# Shaping a minibinder against 8-oxo-dGTP diphosphatase

Our target is 8-oxo-dGTP diphosphatase from Fusobacteriaceae.

Target sequence: MKKIIEVVGAILENPNGDIFCAMRPKDKTFPGMWEFPGGKIEEGEEPKRALEREIKEELNIDIRADKLFDEVQKEYEEFVIKLSTYNCTVLDFSEFKLIEHQEFKWMEKESLMTLDWVPTDIPTVEKLVKL

Starting minibinder, 67 residues: MSLEEIKEELIDVKKNITDLDEFGDDINRLRRELRRLKRRHRNSRRERELIRELEEMIDMLIDDAVK

Computed backbone of the complex, before any changes:
């Protein structure tokens, strides 16, 4: 029986339309590569609630997960990755704090591909840039 | 492969892998090697402890592969 990893990610925009990007911690796989912030869905947890929880834990901000933007599924011999990335509304940014990630950037959409993205986020970045 | 070699390769995967397909393939191969060594009829206490450590490391790498 294969391990299934269900993961959610957040597309956060500022008023200028820039996209929030975060650099993965040094102590995780793909260290120093860039990602949309987010995390694993816990047992019995709804995807949008998981995302709002993870963003609070990682960035100390309040968001509302809105529309599903992209969904990526990748199956391997021993495990499956299911990644769902949502458009989000930032409700309160006043207590922002980078808790887990090494670095962050607000990036214009046209410049997103200049970052070294983790492989699982590349399809979603490509989709976002095409809009 | 020895237990120490498996550990070294897992550390290398964590630090250096940039391709998710290669990650999946490396994990599958190393897990098979670890299972082979675990089934030996003579593993010392130190070896059994290292095997458990490596099993946990594999699980962590899989969990950490995304977000």
């Amino acid at each position: 029986m294969k391990k299934i990893i269900e993961v959610v990610g957040a597309i956060l925009e500022n008023p200028n339309g820039d996209i929030f990007c975060a650099m993965r911690p040094k102590d995780k796989t793909f260290p120093g590569m860039w990602e949309f912030p987010g995390g694993k869905i816990e047992e019995g947890e709804e995807p949008k609630r998981a995302l709002e929880r993870e963003i609070k834990e990682e960035l100390n901000i309040d968001i509302r997960a809105d529309k599903l933007f992209d969904e990526v599924q990748k199956e391997y011999e021993e495990f499956v990755i299911k990644l769902s990335t949502y458009n989000c509304t930032v409700l309160d940014f006043s207590e922002f704090k980078l808790i887990e990630h090494q670095e962050f950037k607000w990036m214009e959409k046209e410049s997103l591909m200049t970052l070294d993205w983790v492989p699982t986020d590349i399809p979603t970045v490509e989709k976002l840039v095409k809009l | 492969m020895s237990l120490e070699e498996i550990k070294e390769e897992l550390i290398d995967v964590k630090k250096n892998i940039t391709d998710l397909d290669e990650f999946g393939d490396d994990i599958n191969r190393l897990r098979r090697e670890l299972r082979r060594l675990k089934r030996r009829h003579r593993n010392s206490r130190r070896e059994r402890e290292l095997i458990r450590e490596l099993e946990e490391m594999i699980d962590m790498l899989i969990d950490d592969a995304v977000k």

Every structure and binding outcome here is computed, and none has been measured.

## The binder's tail and the contacts around it

We begin at the binder's C-terminus with Lys67Phe, and predicted affinity falls. The lysine lies against the target's Val7, Gly9, Phe36 and Gly38, hydrogen-bonds to the backbone of Phe36 and forms a salt bridge with Asp121. With phenylalanine, the binder cannot be placed reliably. An aromatic ring offers neither a charge nor a hydrogen-bond donor, which suggests that this pocket needs more than hydrophobic bulk. We keep the lysine.

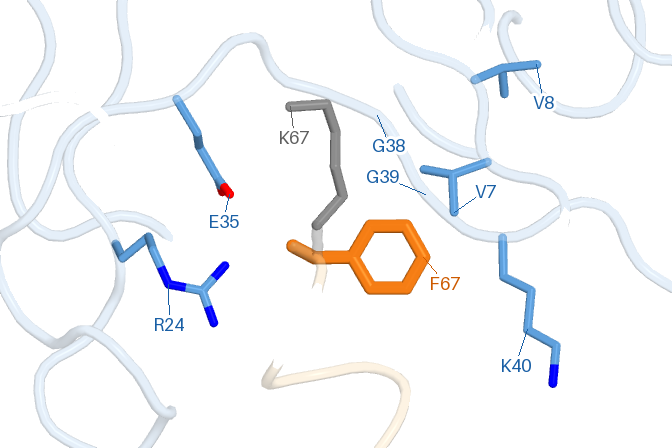
Lys67Phe near target Val7, Glu35 and Gly38, with the old side chain in gray, the new one in orange and the target's residues in blue. These views use one predicted model apiece and draw its polar contacts as dashes; the text goes by what most predictions agree on, which may be fewer bonds.

Next comes Phe23Trp, in the binder's second helix, and it scores about level with the running best. The phenylalanine rests on target Phe79, one aromatic against another. Tryptophan keeps that character in a larger ring system, but its placement is too uncertain to tell us whether the contact survives. Phenylalanine stays.

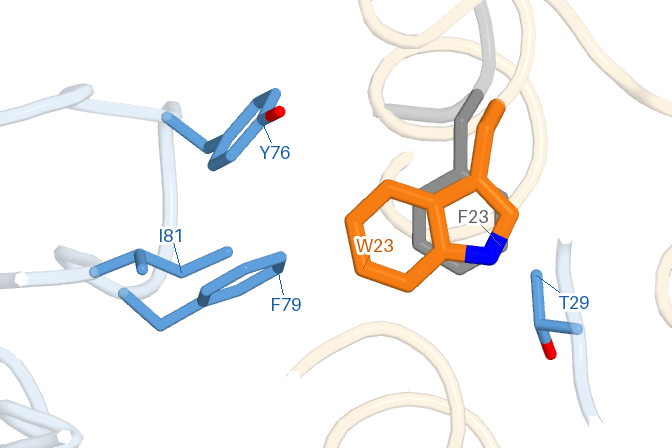
Phe23Trp among target Thr29, Tyr76, Phe79 and Ile81.

In the first helix, Lys15Arg leaves predicted affinity essentially unchanged. The lysine only grazes target Pro31, and we have no dependable picture of the arginine variant. Exchanging one positive side chain for another at the fringe of the interface plausibly matters little, and the mutation is not kept.

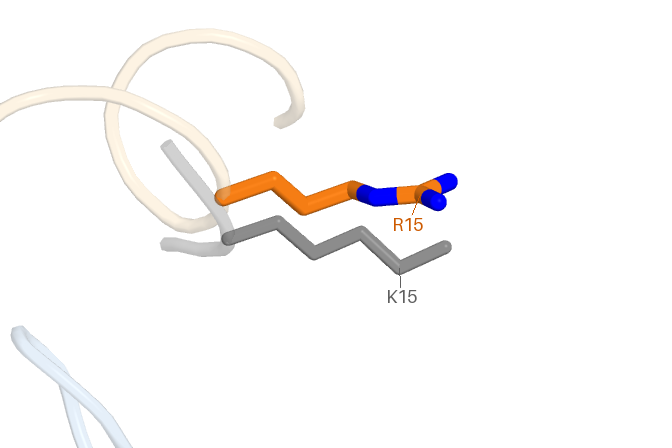
Lys15Arg, with no target residue near enough to be drawn.

Now we take Ile17Val + Arg32Met + Val66Arg + Lys67Asn, and the modelled interaction gets weaker. In the running best, binder Ile17 leans on target Phe30, and binder Arg32 pairs with target Glu77. Binder Val66 nestles among the target's Val7, Ile81 and Thr120, next to the terminal lysine we have already met.

The variant has no well-defined position on the target. Putting a charge in the valine's largely nonpolar site while removing the lysine's charge seems a likely cause, although we cannot separate the mutations. The starting design remains the running best.

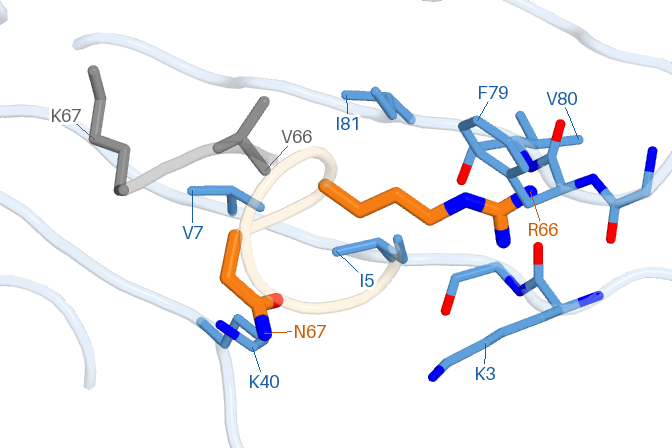
Lys67Asn and Val66Arg laid onto the earlier design's pose, near target Ile5, Val7, Lys40, Phe79 and Ile81.

## The acidic loop and the loop around target Thr29

Arg35Glu reverses a charge in the second helix, and predicted affinity holds about steady. The arginine forms a salt bridge with target Glu78, whereas the glutamate makes no lasting contact. Meanwhile binder Lys67 trades target Gly9 for Gly39 and gains a backbone hydrogen bond to target Lys28. Either the lost bridge contributes little or the shift in the tail offsets it. We stay with arginine.

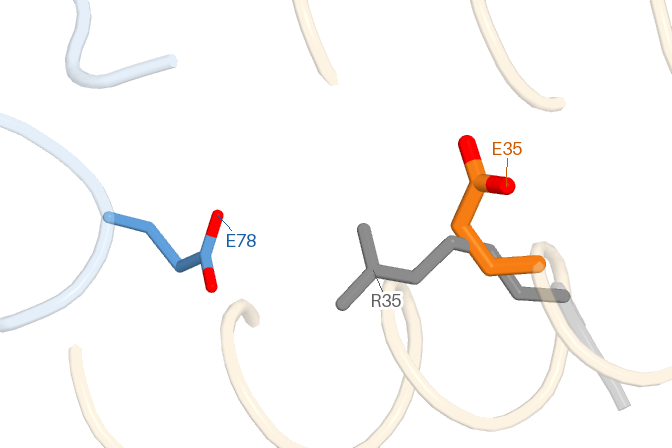
Arg35Glu beside target Glu78.

Two turns back along that helix, we try Asn28Lys, and predicted affinity rises sharply. The asparagine hydrogen-bonds to target Glu77 and touches both Glu77 and Glu78. The lysine lies along Glu77 and forms a salt bridge with it. Elsewhere, binder Leu20 picks up target Lys74, and binder Phe23 picks up target Thr29 and Phe30, while the binder's Leu61, Asp64 and Ala65 lose contacts with Thr29.

A positive charge suits this acidic loop, but lysine also favors a helix more than asparagine does, and this round cannot distinguish those effects. The variant becomes the running best.

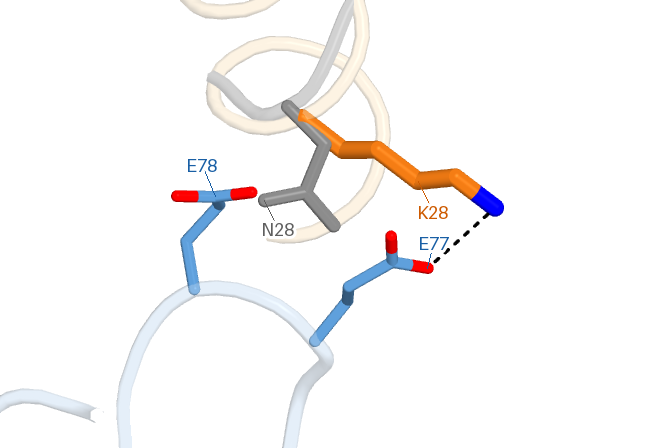
Asn28Lys beside target Glu77 and Glu78.

With Asp64Glu, near the end of the third helix, the modelled interface deteriorates. Both residues touch target Lys28 and make a backbone hydrogen bond to target Arg24. The glutamate variant adds one to target Thr29, while binder Leu20 loses its contact with target Lys74. That exchange does not clearly explain the decline. Aspartate stays in the running best.

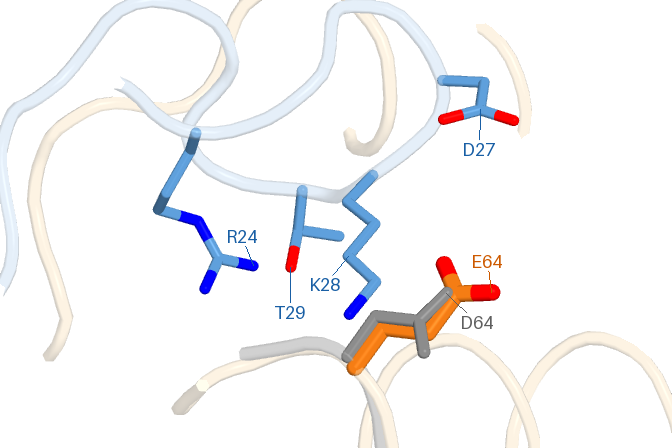
Asp64Glu near target Arg24, Asp27, Lys28 and Thr29.

Back in the second helix, Arg31Lys scores above the running best. Arginine and lysine each lie against target Glu78 and form a salt bridge with it, so the local chemistry hardly changes. The new contact is some distance away, between binder Val66 and target Leu83. Perhaps the slimmer lysine lets the binder settle more closely. We carry it forward along with Asn28Lys.

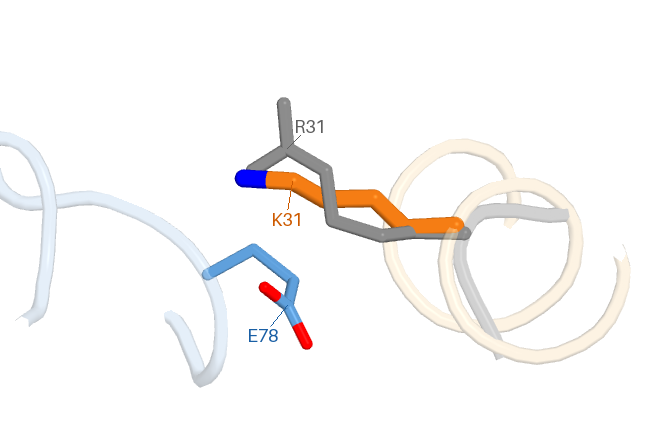
Arg31Lys beside target Glu78.

## The surface around target Tyr76 and Phe79

Ile27Gln changes the same helix one turn earlier, and predicted affinity falls steeply. The isoleucine sits against the target's Glu78 and Phe79, while the glutamine variant finds no convincing bound arrangement. We have replaced a branched hydrocarbon with a polar amide beside an aromatic ring, so lost hydrophobic packing is a reasonable reading. Isoleucine stays.

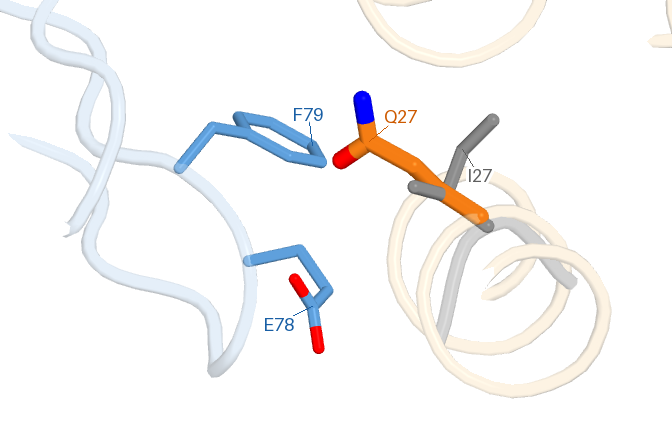
Ile27Gln laid onto the earlier design's pose, beside target Glu78 and Phe79.

The next round combines Ile17Val + Gly24Ala + Asp64Glu + Ala65Ser, and the modelled interaction gets stronger. In the binder's loop, Val17 preserves the contact with target Phe30. In the second helix, glycine scarcely reaches target Tyr76 and Phe79, whereas alanine's methyl group rests against both. Binder Glu64 keeps the aspartate's contacts, and both it and Ser65 make backbone hydrogen bonds to target Thr29, which Ala65 only brushed.

Elsewhere, binder Lys14 gains packing against target Lys28 and binder Thr18 against target Met33, while binder Leu61 loses a backbone hydrogen bond to Thr29. Alanine could both fill a gap and steady the helix, but no single mutation can take the credit. Notice that Asp64Glu lowered predicted affinity alone, so here it is either outweighed or behaves differently in its new surroundings. All four mutations enter the running best.

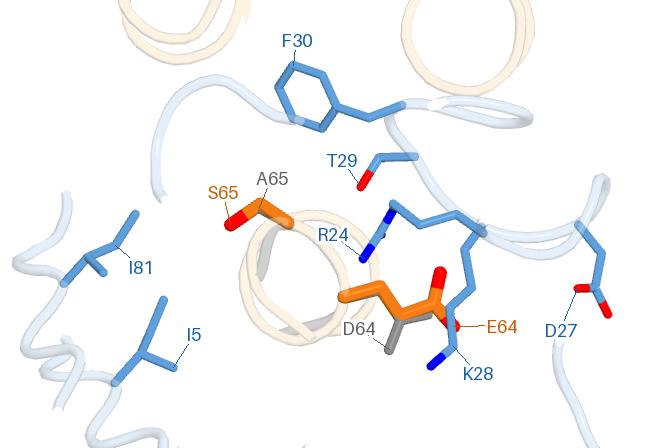
Asp64Glu and Ala65Ser near target Arg24, Lys28, Thr29 and Phe30.

We return to binder position 27 with Ile27Arg, which scores far below the running best. Arginine replaces the isoleucine's packing against target Glu78 with a salt bridge. Although binder Ser65 gains target Phe30, packing is lost between binder Phe23 and target Phe79, binder Leu20 and target Lys74, and binder Lys14 and target Asp27. Taken with the glutamine result, this suggests that the position needs nonpolar packing even with an acid in reach. We keep isoleucine.

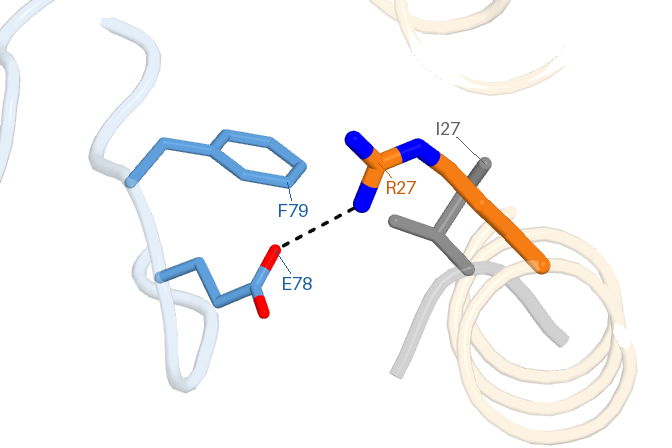
Ile27Arg beside target Glu78 and Phe79.

With Ala24Lys, the modelled interface deteriorates badly. Alanine tucks against target Tyr76 and Phe79, and with lysine there is no trustworthy placement of the binder. A site that accommodates glycine and alanine probably lacks room for a long, charged side chain. Alanine stays.

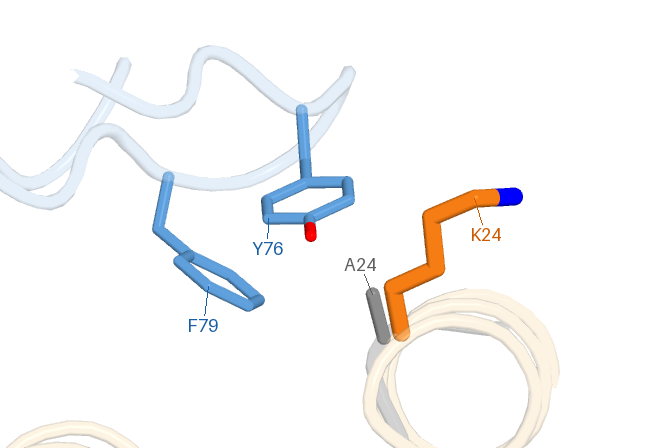
Ala24Lys beside target Tyr76 and Phe79.

Near the start of the second helix, Asp21Phe makes the modelled interaction much weaker. The aspartate hydrogen-bonds to target Tyr76. Phenylalanine lies against that tyrosine but cannot make the bond, and binder Leu20 also loses target Lys74. Aromatic contact appears to be a poor substitute for the polar one here, and we retain aspartate.

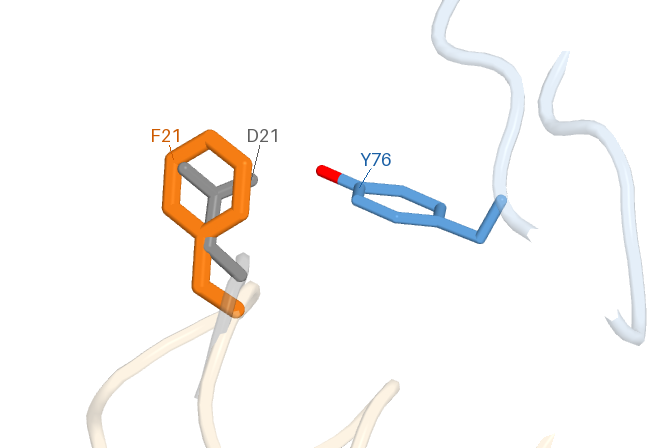
Asp21Phe beside target Tyr76.

Now consider Lys28Ala in the binder, where predicted affinity barely moves. Alanine still touches target Glu77, but gives up the salt bridge to it and the contact with Glu78. Binder Leu20 loses target Lys74 here too, so that loss alone is a poor explanation for the earlier declines.

This changes how we read Asn28Lys. If alanine does about as well as lysine, the salt bridge is unlikely to account for that large gain. Both favor a helix more than asparagine does, so removing the asparagine may be what counts. The running best keeps lysine.

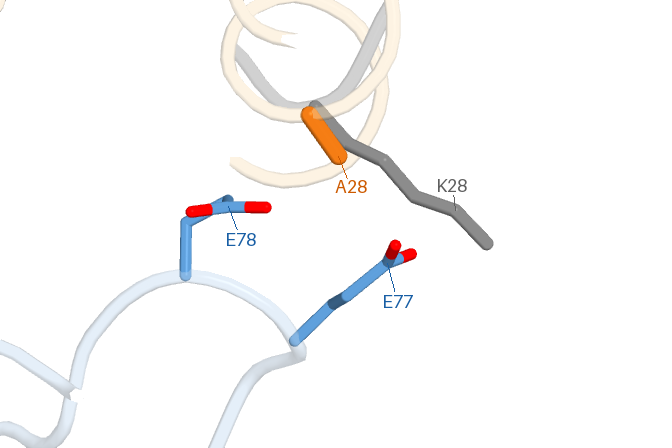
Binder Lys28Ala beside target Glu77 and Glu78.

We revisit binder position 21 with Asp21Pro, and predicted affinity falls. Proline only skims target Tyr76, and the hydrogen bond disappears. Both replacements at this position lose that bond, which supports a role for it. Proline is often tolerated in the first turn of a helix, which may be why it costs less than the bulky phenylalanine. Aspartate stays.

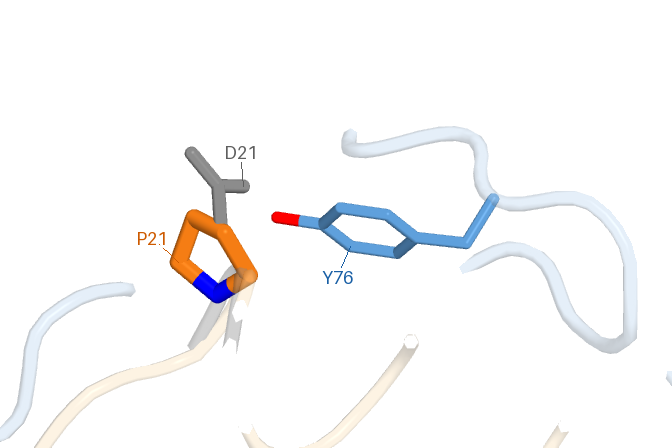
Asp21Pro beside target Tyr76.

## The third helix and the terminal pocket

Moving to the third helix and tail, we try Asp59Leu + Leu61Arg + Asp63Asn + Lys67Tyr, and the design scores far below the running best. Binder Asp59 has only a glancing contact with target Lys3, and binder Leu61 rests on target Thr29. Binder Asp63 forms salt bridges with target Lys3 and Lys40, and binder Lys67 with target Asp121.

The variant cannot be positioned with confidence. Neutralizing both of those bridging residues could explain the fall, though the other mutations may contribute. None is carried forward.

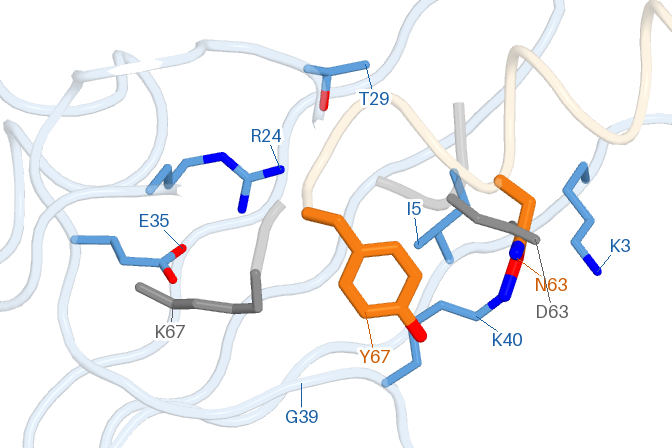
Lys67Tyr and Asp63Asn near target Lys3, Arg24, Glu35 and Lys40.

With Phe23Gln + Asp63Gly + Glu64Asp + Lys67Ala, predicted affinity falls a long way. Binder Phe23 had been lying against target Phe30 and Phe79, and binder Glu64 making backbone hydrogen bonds to target Arg24 and Thr29. The new contacts are too uncertain to read. Chemically, the variant loses an aromatic ring and the charges at positions 63 and 67, and glycine may loosen the helix. Any of these could matter, and the running best stands.

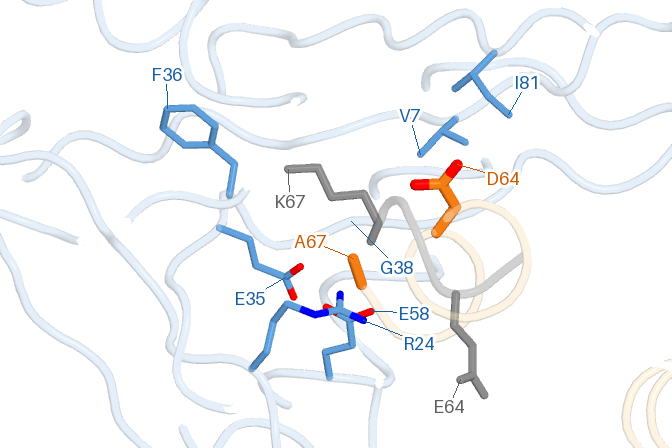
Lys67Ala and Glu64Asp near target Val7, Arg24, Phe36 and Gly38.

Leu61His + Ile62Trp + Asp63Trp + Glu64Ser rewrites a whole turn of the third helix, and the modelled interaction gets far weaker. In the running best, binder Ile62 fits against the target's Lys3, Ile5 and Phe79, while its neighbors engage the target's Thr29 loop, Lys3 and Lys40. No reliable complex emerges for the variant. Adjacent tryptophans may be too bulky, and the charge of Asp63 is gone again, but neither effect is isolated. These mutations are dropped.

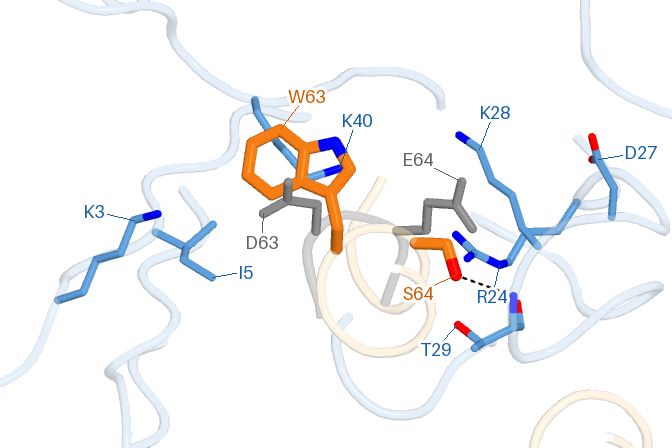
Glu64Ser and Asp63Trp near target Lys3, Arg24, Lys28, Thr29 and Lys40.

## The interface as a whole

The best design overall carries Ile17Val + Gly24Ala + Asn28Lys + Arg31Lys + Asp64Glu + Ala65Ser. Its predicted affinity is far above that of the start, and its interface is modelled with confidence.

Final sequence: MSLEEIKEELIDVKKNVTDLDEFADDIKRLKRELRRLKRRHRNSRRERELIRELEEMIDMLIDESVK

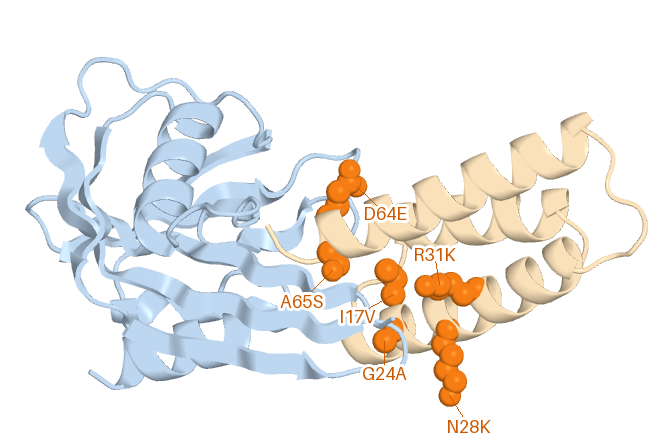
The whole final complex, with the target in pale blue, the binder in pale orange and the side chains that differ from the start as orange spheres.

So what does this target want from a binder? At the tail, the predictions favor a lysine at binder position 67, reaching target Asp121 and the backbone of Phe36. Every variant that replaces it scores below the running best, though only phenylalanine is tested alone. The best design also has compact hydrophobic residues at binder positions 62 and 66 and an acid at 63 facing the target's lysines, with support that comes only from combined mutations.

Along the binder's second helix, the predictions favor a hydrogen-bonding aspartate at 21 for target Tyr76, a small residue at 24 and a hydrophobic isoleucine at 27. Binder Leu20 and an aromatic at 23 complete the modelled cover over the target's Phe30, Tyr76 and Phe79. Facing the acidic loop, lysine is favored over arginine at binder position 31, position 28 accepts helix-friendly lysine or alanine, and the charge at 35 seems to matter little.

The predictions argue against a long, charged side chain at binder position 24, polar ones at 27, giving up the hydrogen bond at 21, and sweeping replacement of the tail's charged and hydrophobic residues. They favor preserving the close nonpolar fit, even where a new salt bridge is within reach.